Mutating a Helical Minibinder Against a Bacteroidota Protein

The starting design is a 64-residue minibinder that rests two helices against a carboxypeptidase regulatory-like domain-containing protein from Bacteroidota. Every structure and outcome described here comes from computation, with none measured in an experiment.

Target sequence, possibly a single domain of the protein: MKFARFTSFLMIFASAILFSSCEKEGVGGKNTLNIFVNHHNQAIPHAVVYIKYGQKEFPGEESNNYDQNITCDSNGEAKIENLRKGHYYLYSRGYDESIEMAVTGGVPVEIRQKSGEKSVNLPVTEEH

Starting binder sequence: DEYYYYQVYKTLRDIEILTDLYTQEYNKAGGYENMSEEERERLDRIERKIEAKLRELFYLLFFA

Backbone model:
Amino acid sequence: MKFARFTSFLMIFASAILFSSCEKEGVGGKNTLNIFVNHHNQAIPHAVVYIKYGQKEFPGEESNNYDQNITCDSNGEAKIENLRKGHYYLYSRGYDESIEMAVTGGVPVEIRQKSGEKSVNLPVTEEH
Amino acid sequence: DEYYYYQVYKTLRDIEILTDLYTQEYNKAGGYENMSEEERERLDRIERKIEAKLRELFYLLFFA
Repeated sequence: MKFARFTSFLMIFASAILFSSCEKEGVGGKNTLNIFVNHHNQAIPHAVVYIKYGQKEFPGEESNNYDQNITCDSNGEAKIENLRKGHYYLYSRGYDESIEMAVTGGVPVEIRQKSGEKSVNLPVTEEH
Repeated sequence: DEYYYYQVYKTLRDIEILTDLYTQEYNKAGGYENMSEEERERLDRIERKIEAKLRELFYLLFFA
């Protein structure tokens, strides 16, 4: 009797901890980021966009610092769906055909609403 | 000299990023056989750019 109730409390407590983790930034929400990767407002086609969940500062250039990635289309546009509200950092790598150089850049993003779409301008440059 | 080191750095950076772009496109498609003709042509163009950058790097390291 007492042992069974104690075990039940541990299971409930452990479940509550897991549910708290599910409330953090990341996938599981109803927000979409519409991202435009550009150099001086000229699209960078097929650039890669990396996203870090729950981060306000640049986490670094290495891909393993990020939680997911997506490739832009021919218009330099990408869409990241099903995000919870909170803080994110976006980092992009691309190649600018007009100057024949690699370009990179990053921006912090905050999603303040529970659901919706947010447009993000992500400027990139050949400067490191 | 500063111009030489800048050229080497820039060329290396270009190669790194072009290689990453190639790899990301290749892996997302699940390999060359799963790509459209247009996607394959884009990868071929990236590959040719990498090769040109490697030749430039070789020149900078051994003949500049």

Helix 1 lies across the target's strands. Its I17, L18 and L21 cover a patch formed by target V48, R93, G94, Y95 and A102, while its E16 and D20 form salt bridges with target R93. Helix 2 meets target H46, Y95, E97 and E100. Each candidate is made from, and compared with, the best design so far, called the incumbent.

The first candidate carries R42Y, replacing a helix 2 arginine that leans against H46 in a target loop. The calculation is essentially indifferent, and the starting design stays. The tyrosine also meets H46, so it may simply do the same job. Elsewhere, binder Y6 and R13 gain contacts at the target's C-terminal end, while binder K49 loses its salt bridge.

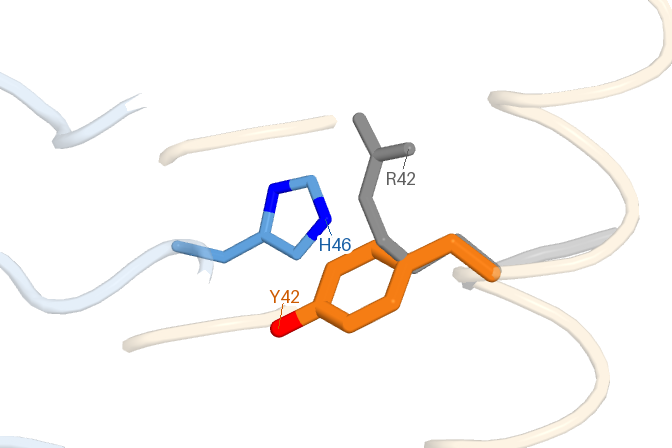
R42Y beside target H46, with the old side chain in gray, the new one in orange and target residues in blue. In every panel, a dashed line is a polar contact in that particular model; only those that persist from model to model count as bonds in the text.

K49L replaces a helix 2 lysine that lies against target Y95 and pairs with target E97. Predicted binding is about the same, and the mutation is not kept. Leucine preserves the Y95 contact, and binder R45 takes over the salt bridge to E97, which probably offsets the lost charge.

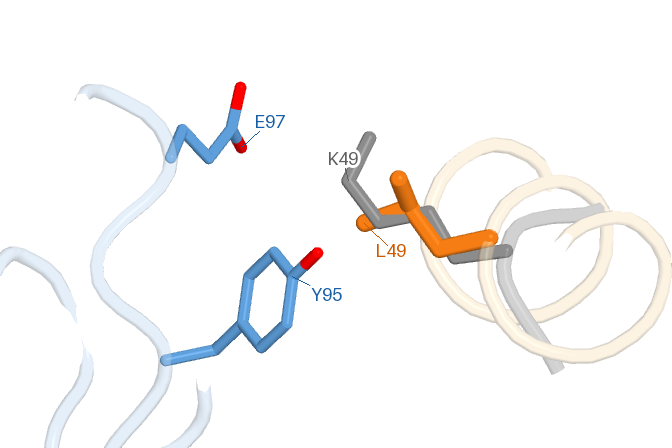
K49L with target Y95 and E97.

Y9K/E16G/I17S/K28V alters helix 1, where Y9 touches target H128, E16 pairs with R93, I17 covers R93, G94 and A102, and K28 hydrogen bonds to N69. The calculation strongly disfavors this candidate and cannot place it reliably on the target. Serine gives up nonpolar surface at the center of the interface and glycine tends to destabilize helices, but the effects cannot be separated.

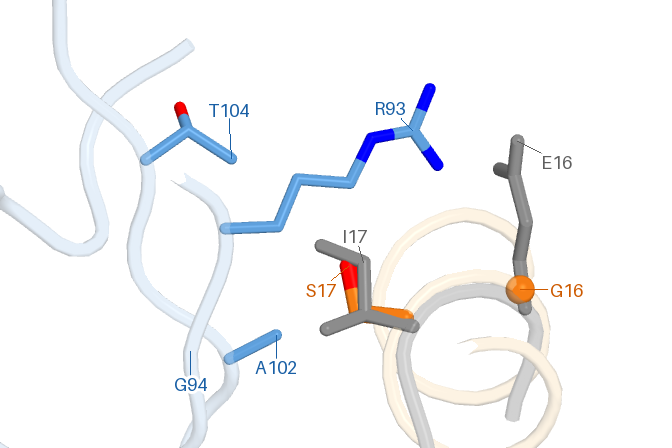
I17S and E16G with target R93, G94, A102 and T104.

L21V shortens a helix 1 leucine that contacts target V48 and G94. The mutation is predicted to improve binding, and this candidate becomes the incumbent. Valine sits against target R93 and G94, while binder I17 now reaches T104 and binder L18 reaches A102. Binder K10 loses its contact with M101, and D14 its hydrogen bond to A102. Since G94 has no side chain, a shorter residue opposite it may let the helix settle closer to the strand.

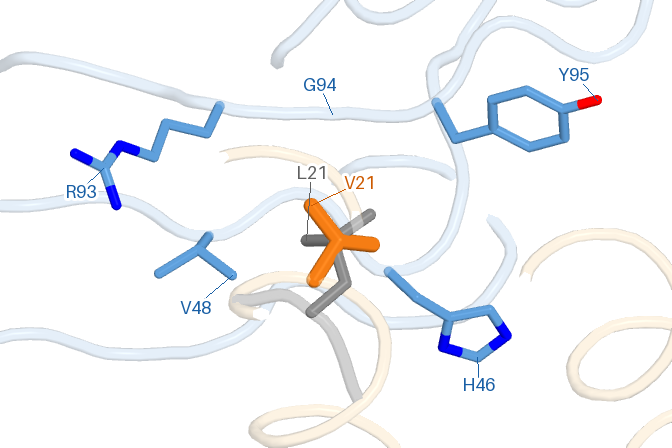
L21V among target H46, V48, R93, G94 and Y95.

Y6L/K28N/R42K/R45K spans both helices. In the incumbent, Y6 grazes target E127 and H128, K28 hydrogen bonds to the backbone of T71 and C72, R42 meets H46 and bonds to the backbone of P45, and R45 pairs with E97. Binding is predicted to be severely impaired, and no dependable arrangement of the complex emerges. Lysine keeps arginine's charge without its hydrogen bonding geometry, which may matter here, as may the shorter reach of asparagine.

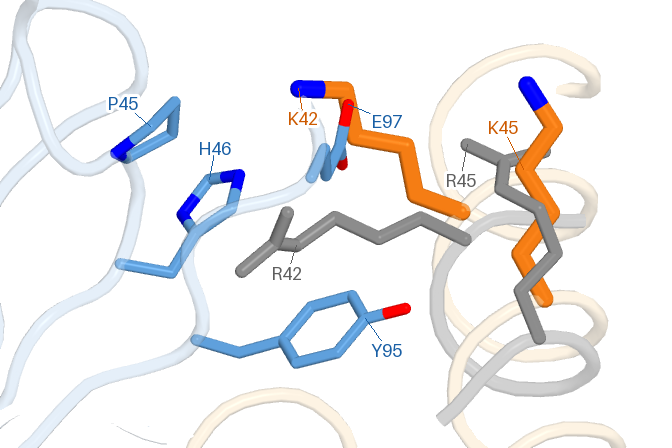
R42K and R45K with target P45, H46, Y95 and E97.

R13I/D20L/Q24E/R45Y replaces several polar residues. Binder R13 pairs with target E61 and E127 and hydrogen bonds to T104, D20 pairs with R93 and hydrogen bonds to Y50, Q24 touches V48, and R45 pairs with E97. This set is heavily disfavored by the calculation, which leaves the binder's position uncertain. Removing complementary charges across the interface is a plausible cause, though no single mutation is isolated.

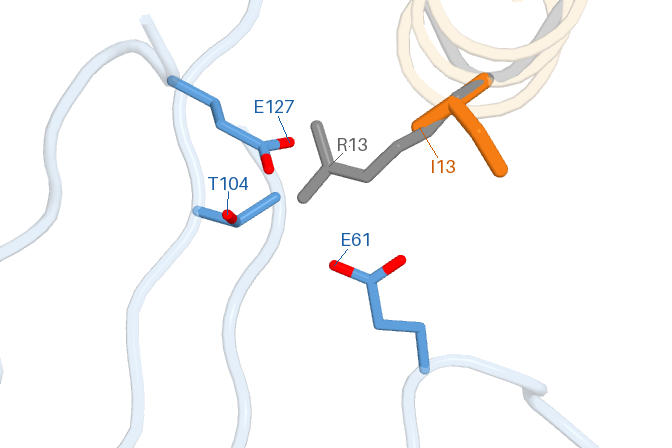
R13I with target E61, T104 and E127, the candidate being superimposed on the incumbent's pose.

R42Y now returns alone, in a binder containing V21. Here the arginine both touches target H46 and hydrogen bonds to the backbone of P45. The mutation is predicted to impair binding and is set aside. Tyrosine retains only the H46 contact, and binder I17 and L18 lose the contacts they gained with L21V. The same exchange was neutral earlier, perhaps because there was less to lose.

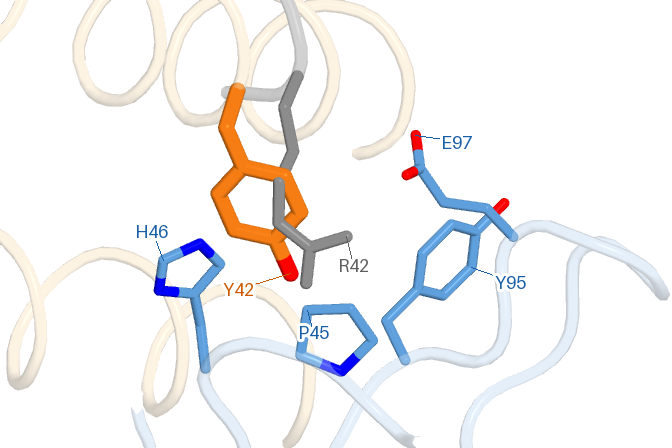
R42Y with target P45, H46, Y95 and E97.

D14Q/E25M/R42Y/I46V combines that exchange with others. On helix 1, D14 touches target A102 and E25 touches H46. On helix 2, R42 engages P45 and H46, and I46 lies against Y95. The calculation favors this candidate, and all four mutations pass into the new incumbent.

Binder Q14 contacts target M101 and A102 and hydrogen bonds to the A102 backbone, while M25 and V46 keep their predecessors' partners. Y42 now fits against target P45, H46 and E97 and hydrogen bonds to the backbone of P45 and Y95. Binder E38 gains a hydrogen bond to H46, and R13 loses its own to T104. The accompanying mutations may let the tyrosine seat more fully than it does alone, but the gain can be assigned only to the group.

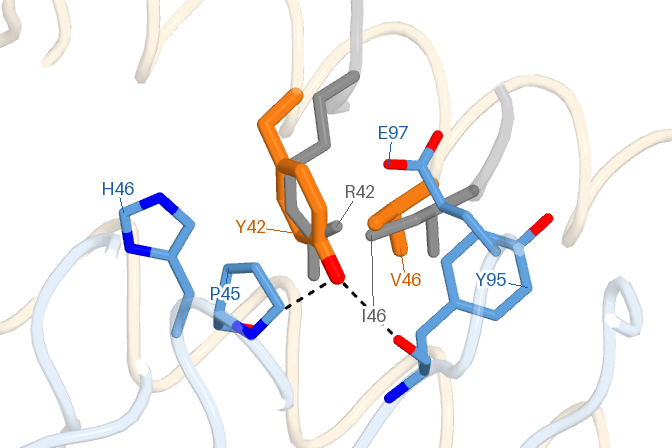
R42Y and I46V with target P45, H46, Y95 and E97.

E16D shortens a helix 1 glutamate that pairs with target R93 but also lies near the like-charged E62. Predicted binding hardly changes, so E16 stays. Aspartate keeps the salt bridge, suggesting that either acid has enough reach.

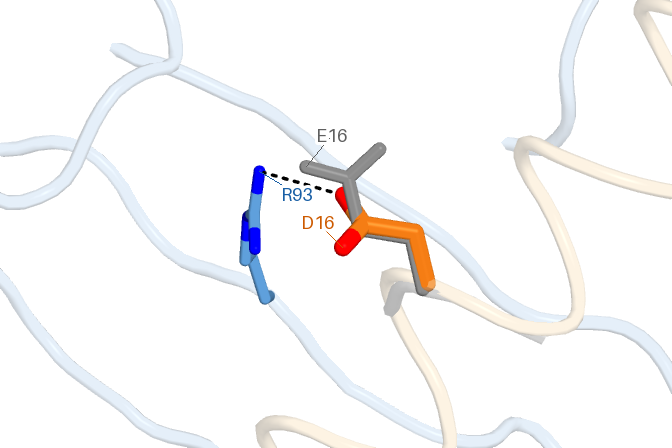
E16D beside target R93.

L18Q puts an amide in place of a helix 1 leucine nestled against target Y95 and A102. It is disfavored by the calculation. Glutamine retains only the Y95 contact, and on helix 2, Y42 no longer rests against target P45, nor V46 against Y95. A nonpolar residue here probably both suits the target patch and helps position the neighboring helix.

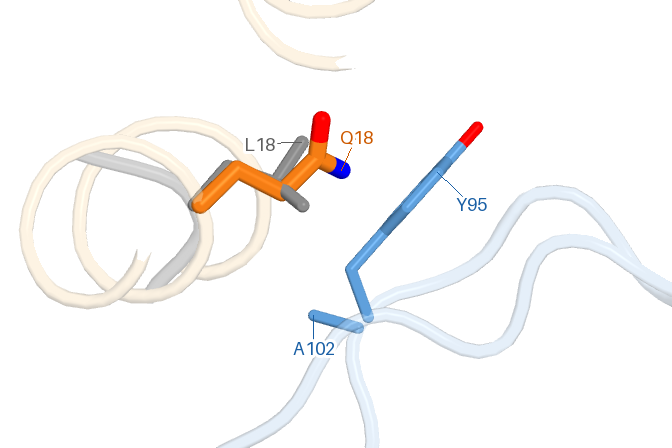
L18Q with target Y95 and A102.

In E16Q/L18V/E39Q/K49E, the outgoing E16 pairs with target R93, L18 covers Y95 and A102, E39 brushes H46, and K49 lies along Y95 and pairs with E100. The combination is predicted to impair binding. Q16 makes only glancing contact with R93, while V18 and Q39 keep the old partners. E49 hydrogen bonds to target Y95 but brings its negative charge near E100, and binder Y42 loses its bonds to the target backbone. Lost salt bridges and added repulsion are likely contributors.

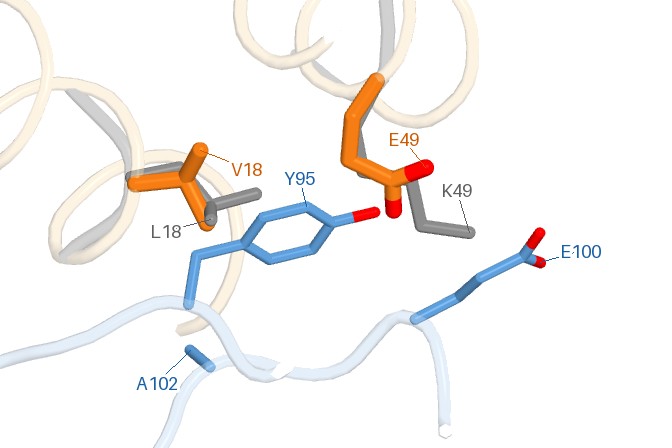
K49E and L18V with target Y95, E100 and A102.

R13K/M25F/K28Y/V46T changes the arginine paired with target E61 and E127, together with residues that touch target H46, T71 and Y95, respectively. The calculation disfavors it. Both new aromatic rings keep the existing contacts, but K13 forms a salt bridge only with E61, and T46 has no persistent partner. A polar threonine may suit the Y95 ring poorly, although it is not tested alone.

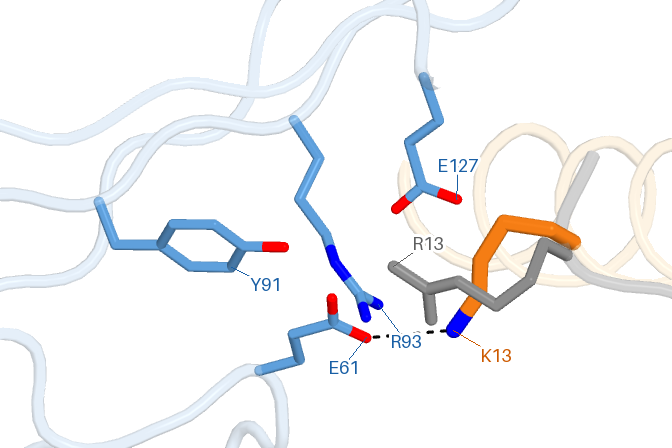
R13K with target E61, Y91, R93 and E127.

I17Y/D20Y/M25A/V46R acts on the middle of the interface. Binder I17 covers target R93, A102 and T104, D20 bonds to Y50 and R93, M25 touches H46, and V46 touches Y95. Predicted binding is greatly impaired, with no trustworthy placement of the binder. The tyrosines may be too bulky to lie against the strands, and the loss of the D20 charge could add to the cost.

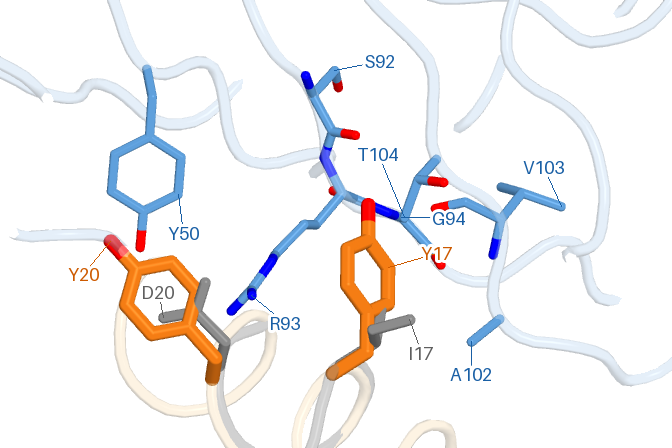
I17Y and D20Y with target Y50, S92, R93, G94, A102, V103 and T104, the candidate being superimposed on the incumbent's pose.

Q14Y/I17F/E38R/R45Q introduces rings where Q14 meets target M101 and A102 and where I17 covers R93, A102 and T104. It also replaces binder E38, hydrogen bonded to H46, and R45, paired with E97. The candidate is strongly disfavored by the calculation, and its docking is too uncertain to reveal new contacts. Crowding at position 17 is again possible, but so is a penalty for removing polar links from helix 2.

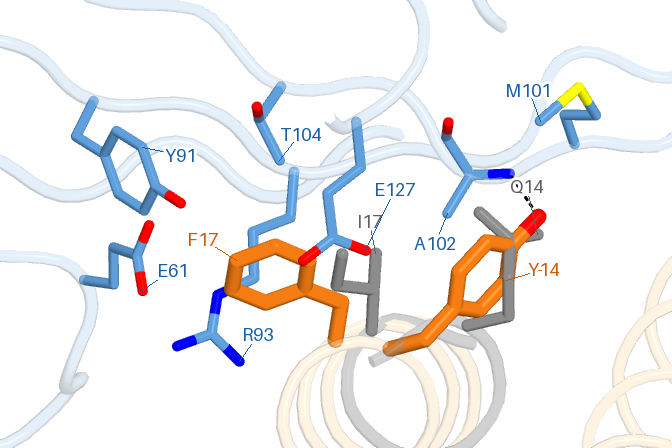
I17F and Q14Y with target E61, Y91, R93, M101, A102, T104 and E127.

In V21I/Q24Y/Y42R/V46L, the outgoing V21 sits over target G94, Q24 touches V48, Y42 engages P45, H46, Y95 and E97, and V46 touches Y95. These mutations are predicted to impair binding sharply, and the binder shifts on the target. I21 contacts R93 and G94, and Y24 adds hydrogen bonds to N69 and T71, but R42 keeps only H46 and L46 loses steady contact. New bonds on helix 1 apparently cannot make up for the shift and the losses on helix 2.

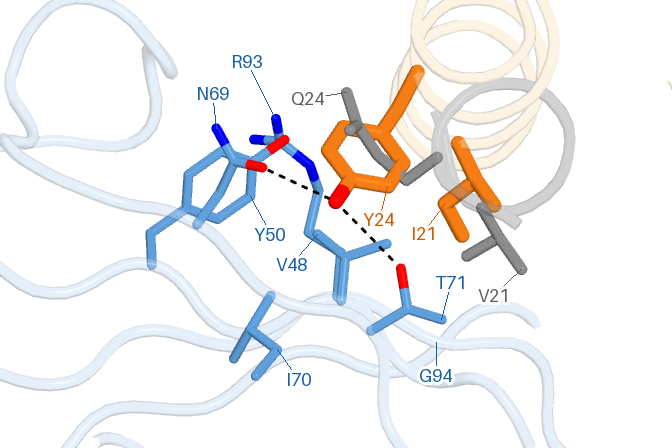
Q24Y and V21I with target V48, Y50, N69, I70, T71, R93 and G94.

R13N removes a helix 1 charge that pairs with target E61 and E127 but lies close to the positive R93. The calculation shows no clear preference, and the incumbent stands. Asparagine makes no lasting contact with the target. The salt bridges may be worth little at this edge of the interface, or relief from repulsion may balance their loss.

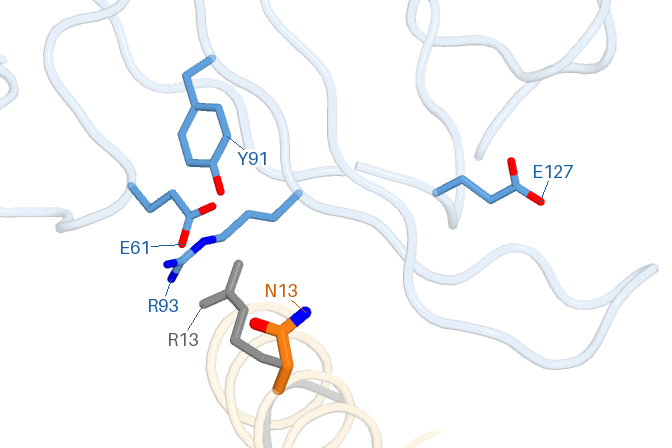
R13N with target E61, Y91, R93 and E127.

The best design overall carries D14Q/L21V/E25M/R42Y/I46V. The calculation strongly favors it over the starting design and models its interface with confidence.

Final binder sequence: DEYYYYQVYKTLRQIEILTDVYTQMYNKAGGYENMSEEEREYLDRVERKIEAKLRELFYLLFFA

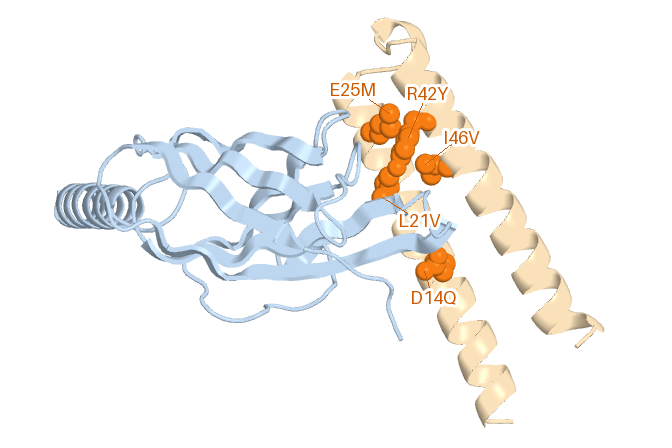
The final complex, with the target in pale blue, the binder in pale orange and the side chains that differ from the start as orange spheres.

Against this target, the predictions favor compact nonpolar side chains on helix 1, with I17, L18 and V21 covering target R93, G94, Y95, A102 and T104. Single mutations support valine over leucine at position 21 and leucine over glutamine at 18. Acids flank this patch: binder D20 engages target Y50 and R93, and either glutamate or aspartate serves at 16. Q14 against the target's A102 backbone, M25 against H46, Y42 between P45 and Y95, and V46 against Y95 are favored as a set, whereas Y42 alone brings no predicted gain. Binder R45 and K49 complement target E97 and E100, although leucine is tolerated at 49 in the starting design. Position 13 can also do without its charge.

The predictions argue against a polar residue at binder position 18. With less certainty, because the mutations come in groups, they also argue against serine or aromatic rings at 17, removal of the acids facing target R93, a negative charge beside target E100, and polar or charged residues at 46.